# Reshaping a minibinder for a PIN domain-containing protein

Our target was a PIN domain-containing protein from Burkholderiales.

Target sequence: MIYVDTTVIAALLMQEPNSAAAASWYTASEDELVSSVWTMTEFSQVLGWKQRSQQLNADQARSVWDCFQRLIGNDLRLLPLDALDYHRASQTAQDPASQLSASEALHLACAERAHAQGVATLNEALARQAQKLKIKPVPLTA

Starting binder sequence: RRRRLRAFADILEFKSVIYSKDDPEIKEDLEDVLEEFEDSEDEDDEEVEEEIAEQMLKVYRRIIRA

Modelled complex:
């Protein structure tokens, strides 16, 4: 089981510098893929930003959203959030050594509670903190 | 592995519509790869799946460069 954060899903479904690396990993992986319901909210924010910056129009953003919904229905399971995830994330976010945002800390807490064996992320700080918890970062750099 | 590639095929179709702006060469390449993928359904062969995955990735890379 690999926990996939928003950065990888965005790279896979849109046009990002690391899109090719995300696609290569995705097609080669045989692991069960999970994320969280938090990812749905965060991905929605990315789509809102892409529209405000005129990188996507409304029809295109709706198409990307439909693609994301189909991915969830077929190959990506979204885990529910628990109050314990927020509590654990607050501890990590307060730790000055972690360098994680609130969003990244919540992803890590959910991955930890799910007992994920790996994490797919383009965020180096998240990958580093996951490694400390013995959650193996997948290689995504080309 | 076939479930993963079917999900990726869906991604390719959505990305072609969004990012390739109806480029006829990309659409033709996509249709060829998707047809080959569907034709391989009866072949539970790891090597065939790897070749199809490579062809899908080639189309994906063309779309993100368009």
């Amino acid at each position: 089981m690999i926990y996939v954060d928003t950065t990888v899903i965005a790279a896979l479904l849109m046009q990002e510098p690391n899109s090719a690396a995300a696609a290569s990993w995705y097609t080669a992986s045989e692991d069960e893929l999970v994320s969280s319901v938090w990812t749905m909210t965060e991905f929605s924010q990315v789509l809102g930003w892409k529209q405000r910056s005129q990188q996507l129009n409304a029809d295109q953003a709706r198409s990307v959203w439909d693609c994301f919904q189909r991915l969830i229905g077929n190959d990506l399971r979204l885990l529910p959030l628990d109050a314990l995830d927020y509590h654990r994330a607050s501890q990590t976010a307060q730790d000055p050594a972690s360098q994680l945002s609130a969003s990244e800390a919540l992803h890590l807490a959910c991955a930890e509670r799910a007992h994920a064996q790996g994490v797919a992320t383009l965020n180096e700080a998240l990958a580093r903190q996951a490694q400390k918890l013995k959650i193996k970062p997948v290689p995504l750099t080309a | 592995r076939r479930r993963r590639l079917r999900a990726f095929a869906d991604i390719l179709e959505f990305k072609s519509v969004i990012y390739s702006k109806d480029d006829p060469e990309i659409k033709e390449d996509l249709e060829d790869v998707l047809e080959e993928f569907e034709d391989s359904e009866d072949e539970d062969d790891e090597e065939v799946e790897e070749e199809i995955a490579e062809q899908m990735l080639k189309v994906y890379r063309r779309i993100i460069r368009a």

Every structure and binding effect here was predicted by computation, and none was measured in a laboratory.

## Trial 1: p.Val33Thr

Compared with the baseline, our best design at any given point, p.Val33Thr produced equivalent predicted binding. This position lay in the binder's second helix, where neither valine nor the similarly shaped threonine made lasting contact with the target. We kept the starting design.

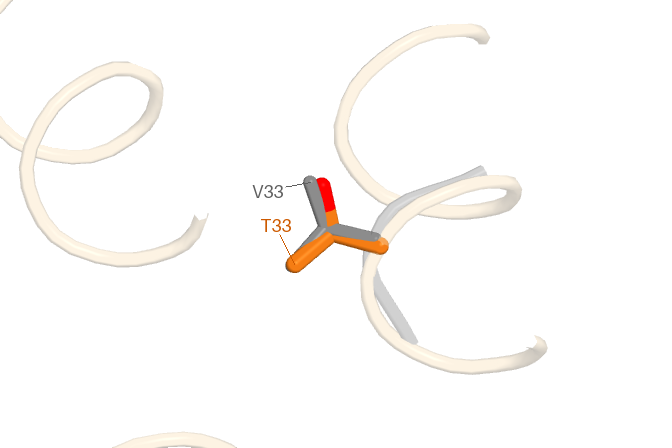
The binder's p.Val33Thr site, with no target residue near enough to draw; close-ups show old side chains in gray, new ones in orange and target residues in blue. Dashes in these pictures mark polar contacts in a single prediction; the text counts only contacts that most of the models share.

## Trial 2: p.Ala7Phe

Judged against the baseline, p.Ala7Phe conferred greatly diminished predicted binding. In the binder's first helix, the small alanine had rested against target Asp75, whereas the ring leaned on target Arg70. Other contacts shifted too: binder Leu5 reached target Thr27, but binder Arg4 no longer nestled against Asp75. The ring was probably too bulky for this spot, and alanine stayed.

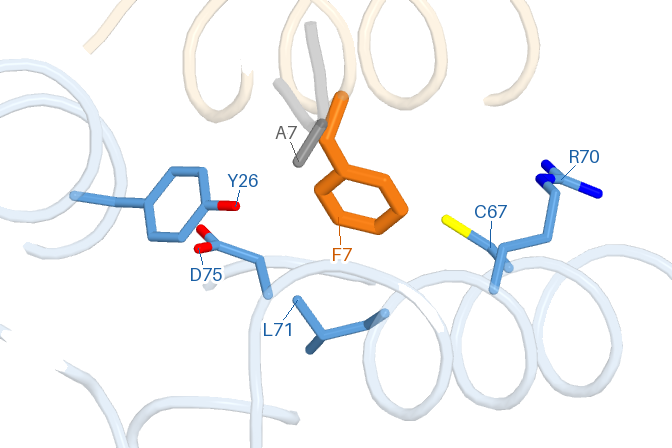
The binder's p.Ala7Phe replacement, with target Tyr26, Cys67, Arg70, Leu71 and Asp75.

## Trial 3: p.Ile64Glu

With p.Ile64Glu, the binder likely ranked alongside the baseline in predicted binding. The isoleucine, in the third helix, had touched target Ser19 and Ala20 and hydrogen-bonded through its backbone to target Gln15. Glutamate retained only the Ser19 contact, while binder Lys15 settled against target Leu13 and Met14. A hydrophobic side chain seemed optional here, but the baseline stood.

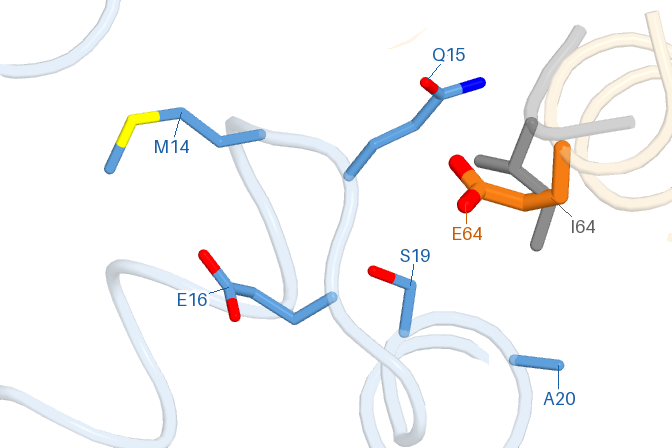
The binder's p.Ile64Glu replacement, with target Gln15, Ser19 and Ala20.

## Trial 4: p.Ile63Thr/p.Ala66Trp

The pair p.Ile63Thr/p.Ala66Trp, compared with the baseline, produced looser predicted binding. Both original residues, at the binder's C-terminal end, had only grazed target Gln15. Now Thr63 made a backbone hydrogen bond to it and Trp66 lay against target Pro17, but binder Tyr19 lost its bond to the Gln15 backbone. That bond had also vanished in trial 3 without a penalty, so the contacts left the decline unexplained. We kept neither replacement.

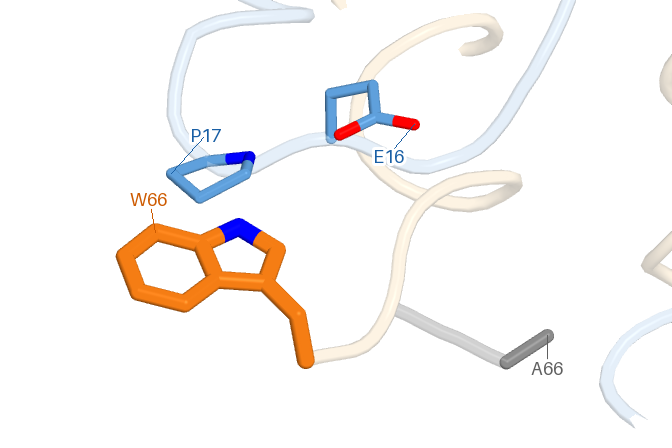
The p.Ala66Trp replacement near target Glu16 and Pro17, with the old binder laid onto the new pose.

## Trial 5: p.Phe14Thr

Against the baseline, p.Phe14Thr conferred improved predicted binding. From the binder's first helix, phenylalanine had covered target Ser63, Asp66 and Cys67. Threonine kept Ser63 and Cys67, and binder Lys15 came to rest on target Leu13 and Met14, although binder Ile18 and Tyr19 each gave up some contact. Why would less side chain help? Perhaps a small, polar residue sat more easily against this largely polar stretch of target helix. This became the baseline.

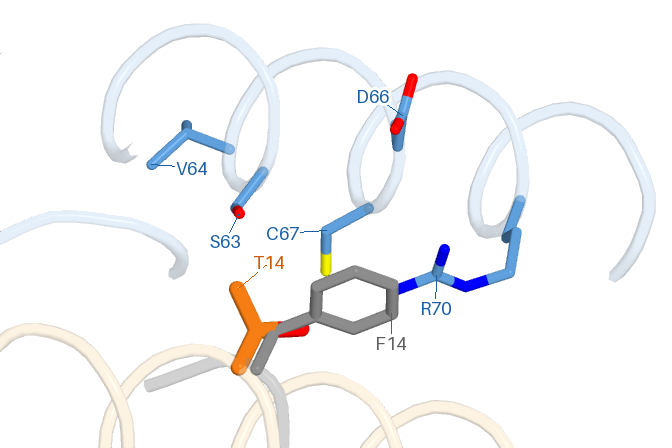
The binder's p.Phe14Thr replacement, with target Ser63, Asp66, Cys67 and Arg70.

## Trial 6: p.Arg4Asp/p.Tyr19Leu

With p.Arg4Asp/p.Tyr19Leu, the binder likely ranked far below the baseline in predicted binding. Look at what Arg4 had done from the first helix: it lay along target Tyr26 and Leu33, hydrogen-bonded to the backbone of Ser29 and Asp31, and formed a salt bridge with Asp75. The short, negative aspartate did none of this, though binder Arg3 took over some backbone bonding.

Farther along that helix, Leu19 still touched target Gln15 but lacked tyrosine's bond to its backbone and the contact with target Met14. Reversing a charge beside an acidic site was the natural suspect, but the two effects could not be separated. We discarded both.

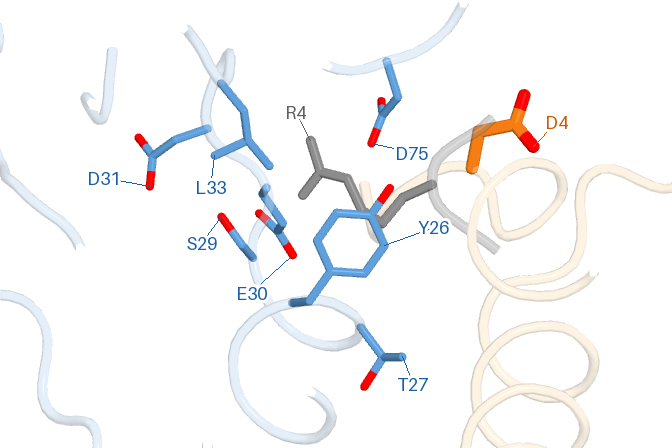
The binder's p.Arg4Asp replacement, with target Tyr26, Ser29, Asp31, Leu33 and Asp75.

## Trial 7: p.Arg65Ser

Set beside the baseline, p.Arg65Ser produced equivalent predicted binding. At the end of the binder's third helix, arginine had merely brushed target Gln15, and serine had no regular partner. Binder Phe8 and Ile11 picked up contact with target Leu12, to no evident benefit. Arginine remained.

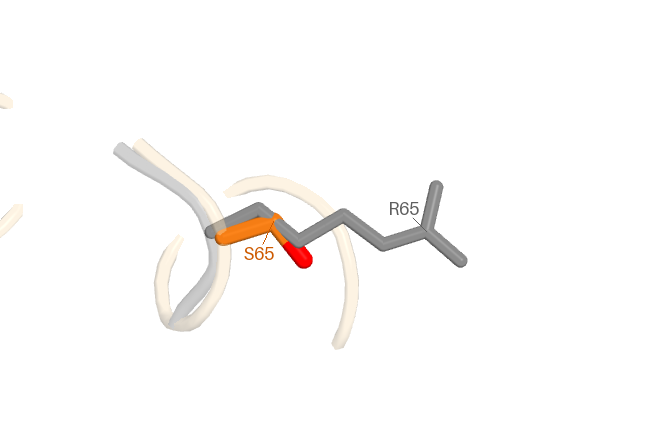
The binder's p.Arg65Ser site, with no target residue close enough to show.

## Trial 8: p.Arg1Tyr

Judged against the baseline, p.Arg1Tyr conferred sharply diminished predicted binding. At the binder's N-terminus, arginine had hydrogen-bonded to the backbone of target Thr27. Tyrosine preserved that bond and also pressed against target Thr27 and Glu30. So we had more contact and a poorer prediction, which the contacts themselves did not explain. We dropped the replacement.

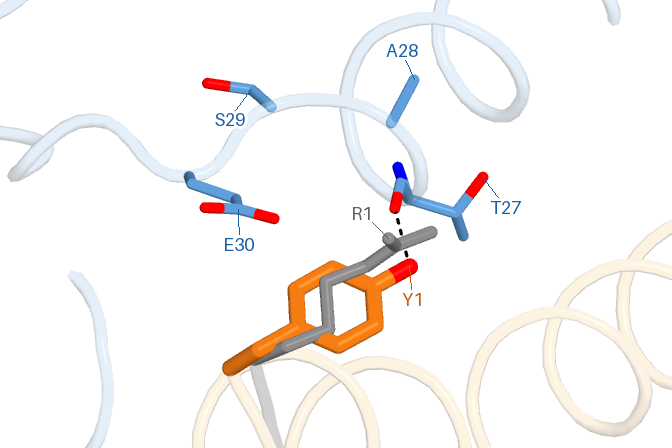
The binder's p.Arg1Tyr replacement, with target Thr27 through Glu30.

## Trial 9: p.Arg1Lys/p.Leu57Phe

With p.Arg1Lys/p.Leu57Phe, predicted binding likely stood level with the baseline. Lysine preserved the terminal side chain's positive charge and the bond to the target's Thr27 backbone. In the third helix, Leu57 had touched target Ala23, Ser24 and Thr27, and phenylalanine traded Thr27 for Ala20. That helical face appeared to accept either hydrophobic shape. Neither replacement was carried forward.

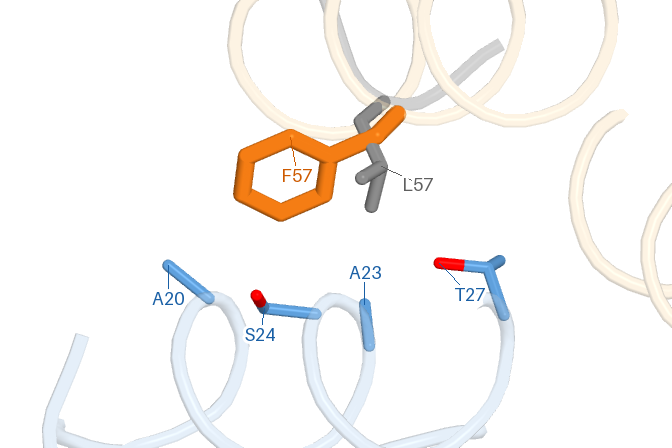
The binder's p.Leu57Phe replacement, with target Ala20, Ala23, Ser24 and Thr27.

## Trial 10: p.Lys15Asn

Compared with the baseline, p.Lys15Asn produced tighter predicted binding. Lysine, in the first helix, had hydrogen-bonded to the backbone of target Leu12 and Met14 while lying against Leu13 and Met14. Asparagine bonded to the Leu13 backbone instead. Meanwhile, binder Phe8 and Ile11 reached target Leu12, and binder Arg3 bonded to the backbone of target Asn74.

A short, neutral amide may have satisfied the target backbone without confining a long, charged chain. The Leu12 contacts alone were an unlikely explanation, since they had also appeared in trial 7. Asn15 joined Thr14 in the baseline.

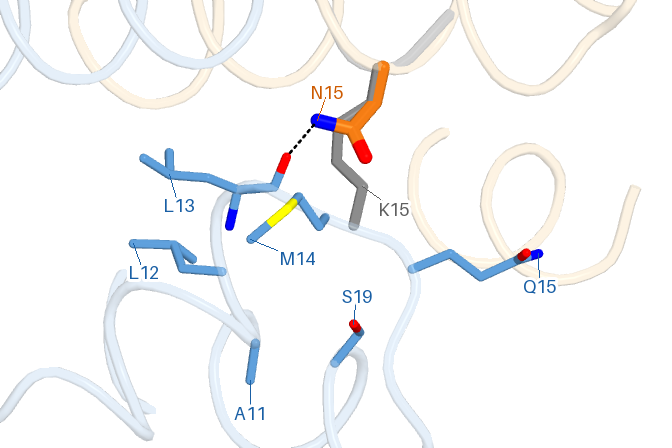
The binder's p.Lys15Asn replacement, with target Leu12, Leu13 and Met14.

## Trial 11: p.Asp42Gly

Relative to the baseline, p.Asp42Gly conferred no appreciable change in predicted binding. Neither residue engaged the target from this binder loop, which presumably explained why removing a charge and adding flexibility mattered so little. We retained aspartate.

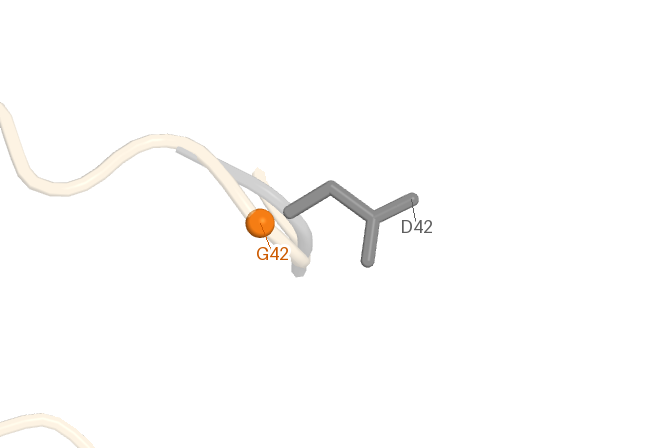
The binder's p.Asp42Gly site, with no target residue within drawing range.

## Trial 12: p.Phe8Met/p.Ile11Asn

With p.Phe8Met/p.Ile11Asn, the binder likely ranked far below the baseline in predicted binding. From the first helix, Phe8 had fitted against target Leu12, Ala23, Tyr26 and Thr27, and Ile11 against Leu12, Leu13 and Cys67. The new complex could not be modelled reliably, so we could not say what the new side chains touched. Exchanging a rigid ring for a flexible chain, and a hydrophobic residue for a polar one, plausibly disrupted the interface's core. We could not apportion the blame, and restored both residues.

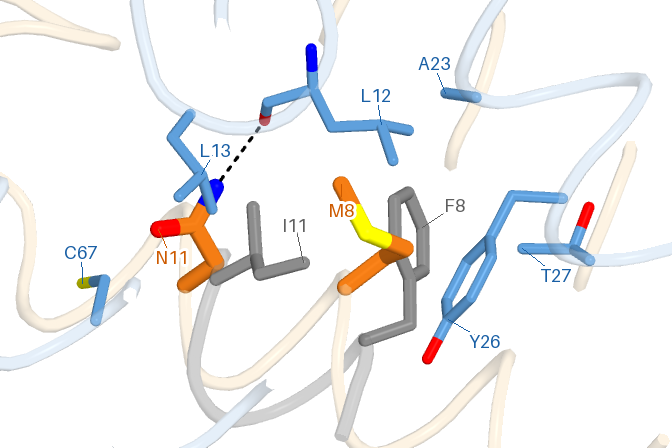
The binder's p.Phe8Met/p.Ile11Asn replacements, with target Leu12, Leu13, Ala23, Tyr26, Thr27 and Cys67.

## Trial 13: p.Ile18Val

When compared with the baseline, p.Ile18Val produced equivalent predicted binding. Both residues, late in the first helix, touched target Gln60, and the shorter valine added a bond to it through the binder's backbone. Binder Thr14 also gained a hydrogen bond to target Arg70, and binder Tyr19 reached target Leu56. These additions brought no clear advantage, so the baseline was unchanged.

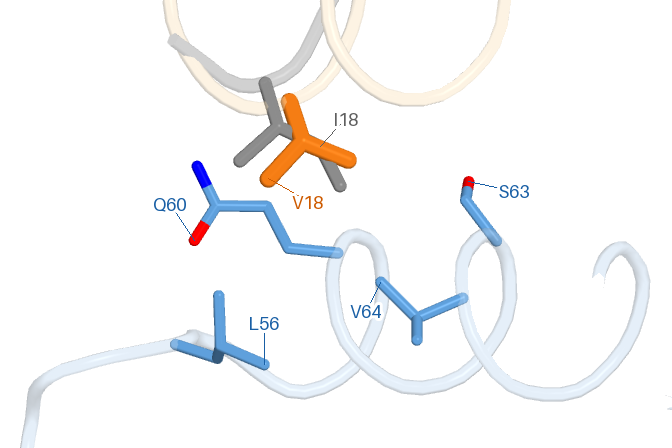
The binder's p.Ile18Val replacement, with target Leu56, Gln60, Ser63 and Val64.

## Trial 14: p.Ile64Leu

Judged against the baseline, p.Ile64Leu conferred no real change in predicted binding. Leucine kept isoleucine's contacts with target Ser19 and Ala20 and leaned on target Gln15, while the backbone bond to Gln15 passed to binder Ile63. As with glutamate earlier, this third-helix position seemed forgiving. Isoleucine stayed.

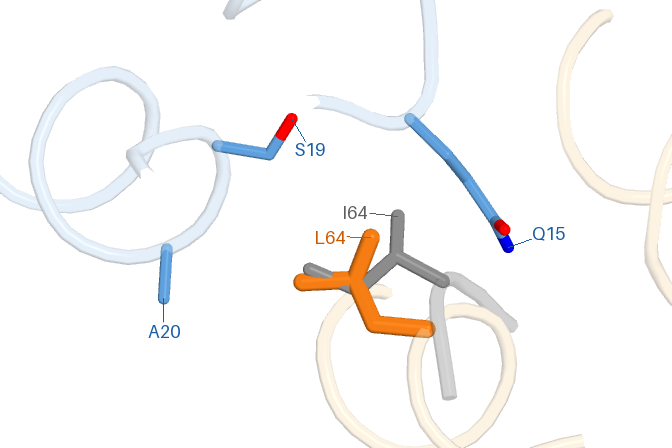
The binder's p.Ile64Leu replacement, with target Gln15, Ser19 and Ala20.

## Trial 15: p.Thr14Trp

With p.Thr14Trp, predicted binding likely fell far below the baseline. Threonine had touched target Ser63 and Cys67. Tryptophan also covered Asp66 and Arg70 and bonded to the Ser63 backbone. But notice the losses elsewhere: binder Phe8 and Ile11 left target Leu12, and binder Arg1 lost a salt bridge with target Glu30. Together with the phenylalanine comparison, this suggested that a large ring here propped the first helix out of its preferred seat. We kept threonine.

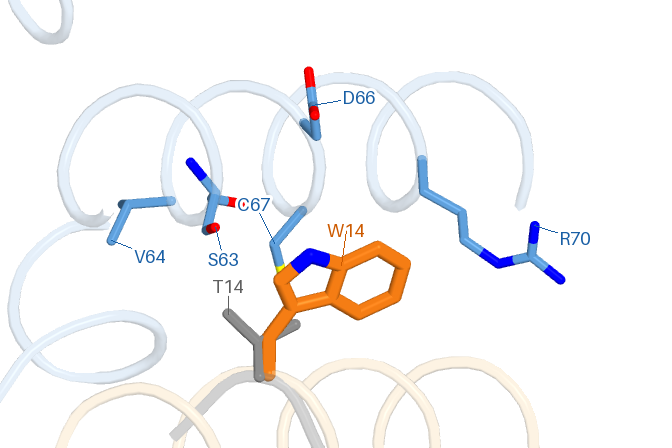
The binder's p.Thr14Trp replacement, with target Ser63, Asp66, Cys67 and Arg70.

## Trial 16: p.Arg1Ser/p.Ile18Val

The pair p.Arg1Ser/p.Ile18Val, compared with the baseline, produced tighter predicted binding. Serine gave up arginine's bond to the target's Thr27 backbone and its salt bridge with Glu30, which it only skimmed. Valine again added a backbone bond to target Gln60, and the links from binder Thr14 to target Arg70 and binder Tyr19 to target Leu56 returned.

Valine alone had made no difference on this same baseline, so serine appeared to contribute, either by itself or in partnership. Its sparse contacts did not reveal how. Both replacements entered the baseline.

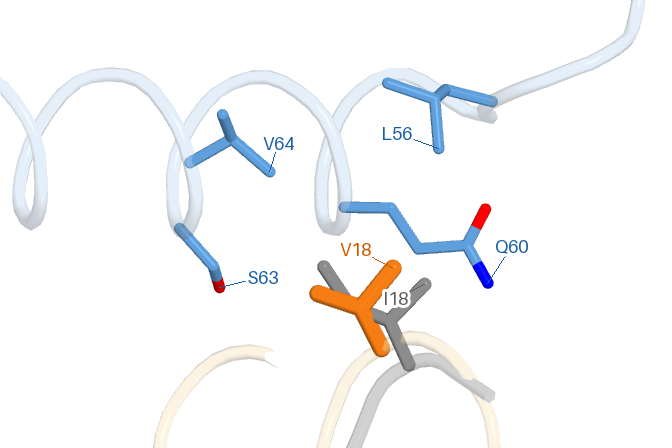
The binder's p.Ile18Val replacement, with target Gln60 and nearby Leu56, Ser63 and Val64.

## Trial 17: p.Pro24Glu

Against the baseline, p.Pro24Glu conferred essentially no change in predicted binding. Neither the rigid proline nor the charged glutamate held any contact with the target from this spot in the binder's second helix. We left proline in place.

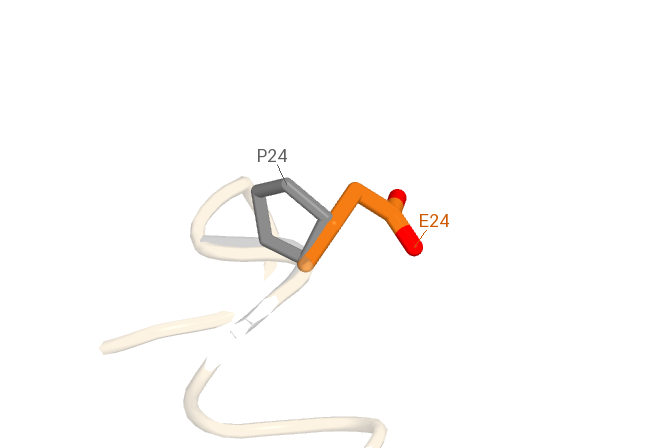
The binder's p.Pro24Glu site, with no target residue near enough to appear.

## Trial 18: p.Lys21Pro

With p.Lys21Pro, the binder likely ranked alongside the baseline in predicted binding. This loop position, just after the first helix, had no consistent target partner before or after. A close approach between binder Glu46 and target Glu30, both negative, disappeared without apparent reward. Lysine stayed.

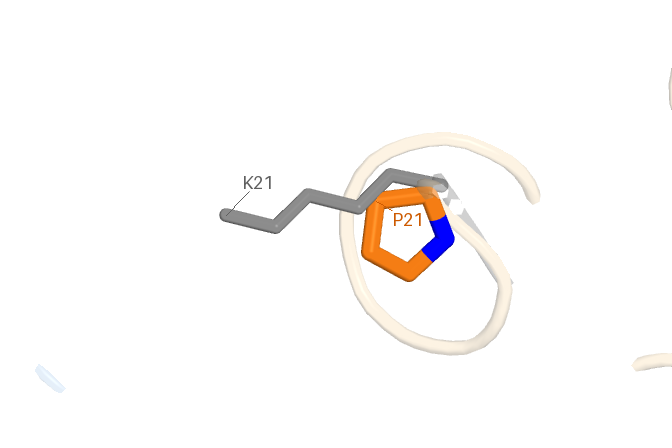
The binder's p.Lys21Pro site, with no target residue close enough to draw.

## Trial 19: p.Ile52Leu/p.Ile64Leu

Compared with the baseline, p.Ile52Leu/p.Ile64Leu produced equivalent predicted binding. Both lay in the third helix, where position 52 engaged the target with neither side chain. Leu64 again added target Gln15 to its Ser19 and Ala20 contacts, handing the backbone bond to binder Ile63, and binder Arg3 touched target Asn74. We adopted neither of these conservative replacements.

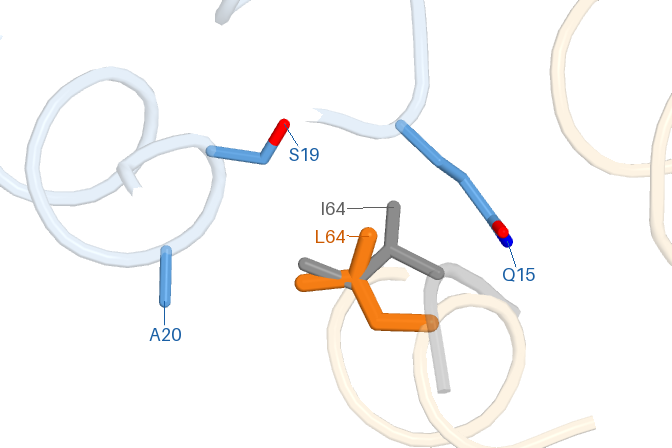
The binder's p.Ile64Leu replacement beside target Gln15, Ser19 and Ala20.

## What this target wanted from a binder

The best design came from trial 16 and carried p.Arg1Ser/p.Phe14Thr/p.Lys15Asn/p.Ile18Val. Its predicted binding was far better than that of the starting design, and its interface was modelled with confidence.

Final binder sequence: SRRRLRAFADILETNSVVYSKDDPEIKEDLEDVLEEFEDSEDEDDEEVEEEIAEQMLKVYRRIIRA

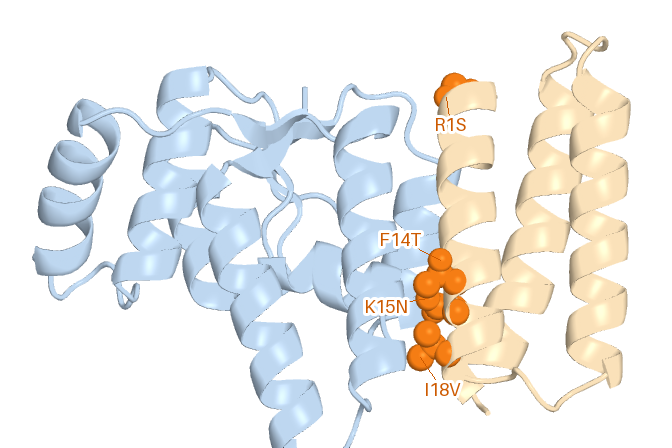
The whole final complex, with the target in pale blue, the binder in pale orange and side chains that differ from the start as orange spheres.

So what did the predictions favor? The binder's first helix carried most of the interface. Hydrophobic Phe8 and Ile11 filled the patch around target Leu12, Leu13, Tyr26 and Cys67. Long, positive Arg4 reached target Asp75 and the nearby loop backbone, while Tyr19 bonded to the backbone of target Gln15. Our evidence for these residues came from contacts and paired replacements, so their individual worth remained uncertain.

From the binder's third helix, Leu57 and Tyr60 covered the target helix around Ala23, with Tyr60 also bonding to the backbone of target Ala11 and Leu12. Neither Tyr60 nor binder Asp10, which formed a salt bridge with target Arg70, was ever replaced. Binder position 57 appeared to accept a ring, and position 64 tolerated both hydrophobic and acidic side chains.

Around that core, the predictions favored modest side chains on the binder: alanine at 7, small polar threonine at 14, neutral asparagine at 15, and serine at 1 together with valine at 18. They disfavored aromatic rings at 1, 7 and 14, along with the paired replacements that removed Arg4 and Tyr19, Phe8 and Ile11, or Ile63 and Ala66. Extra contact was no guarantee of better predicted binding, and the designs that advanced all did so with smaller side chains.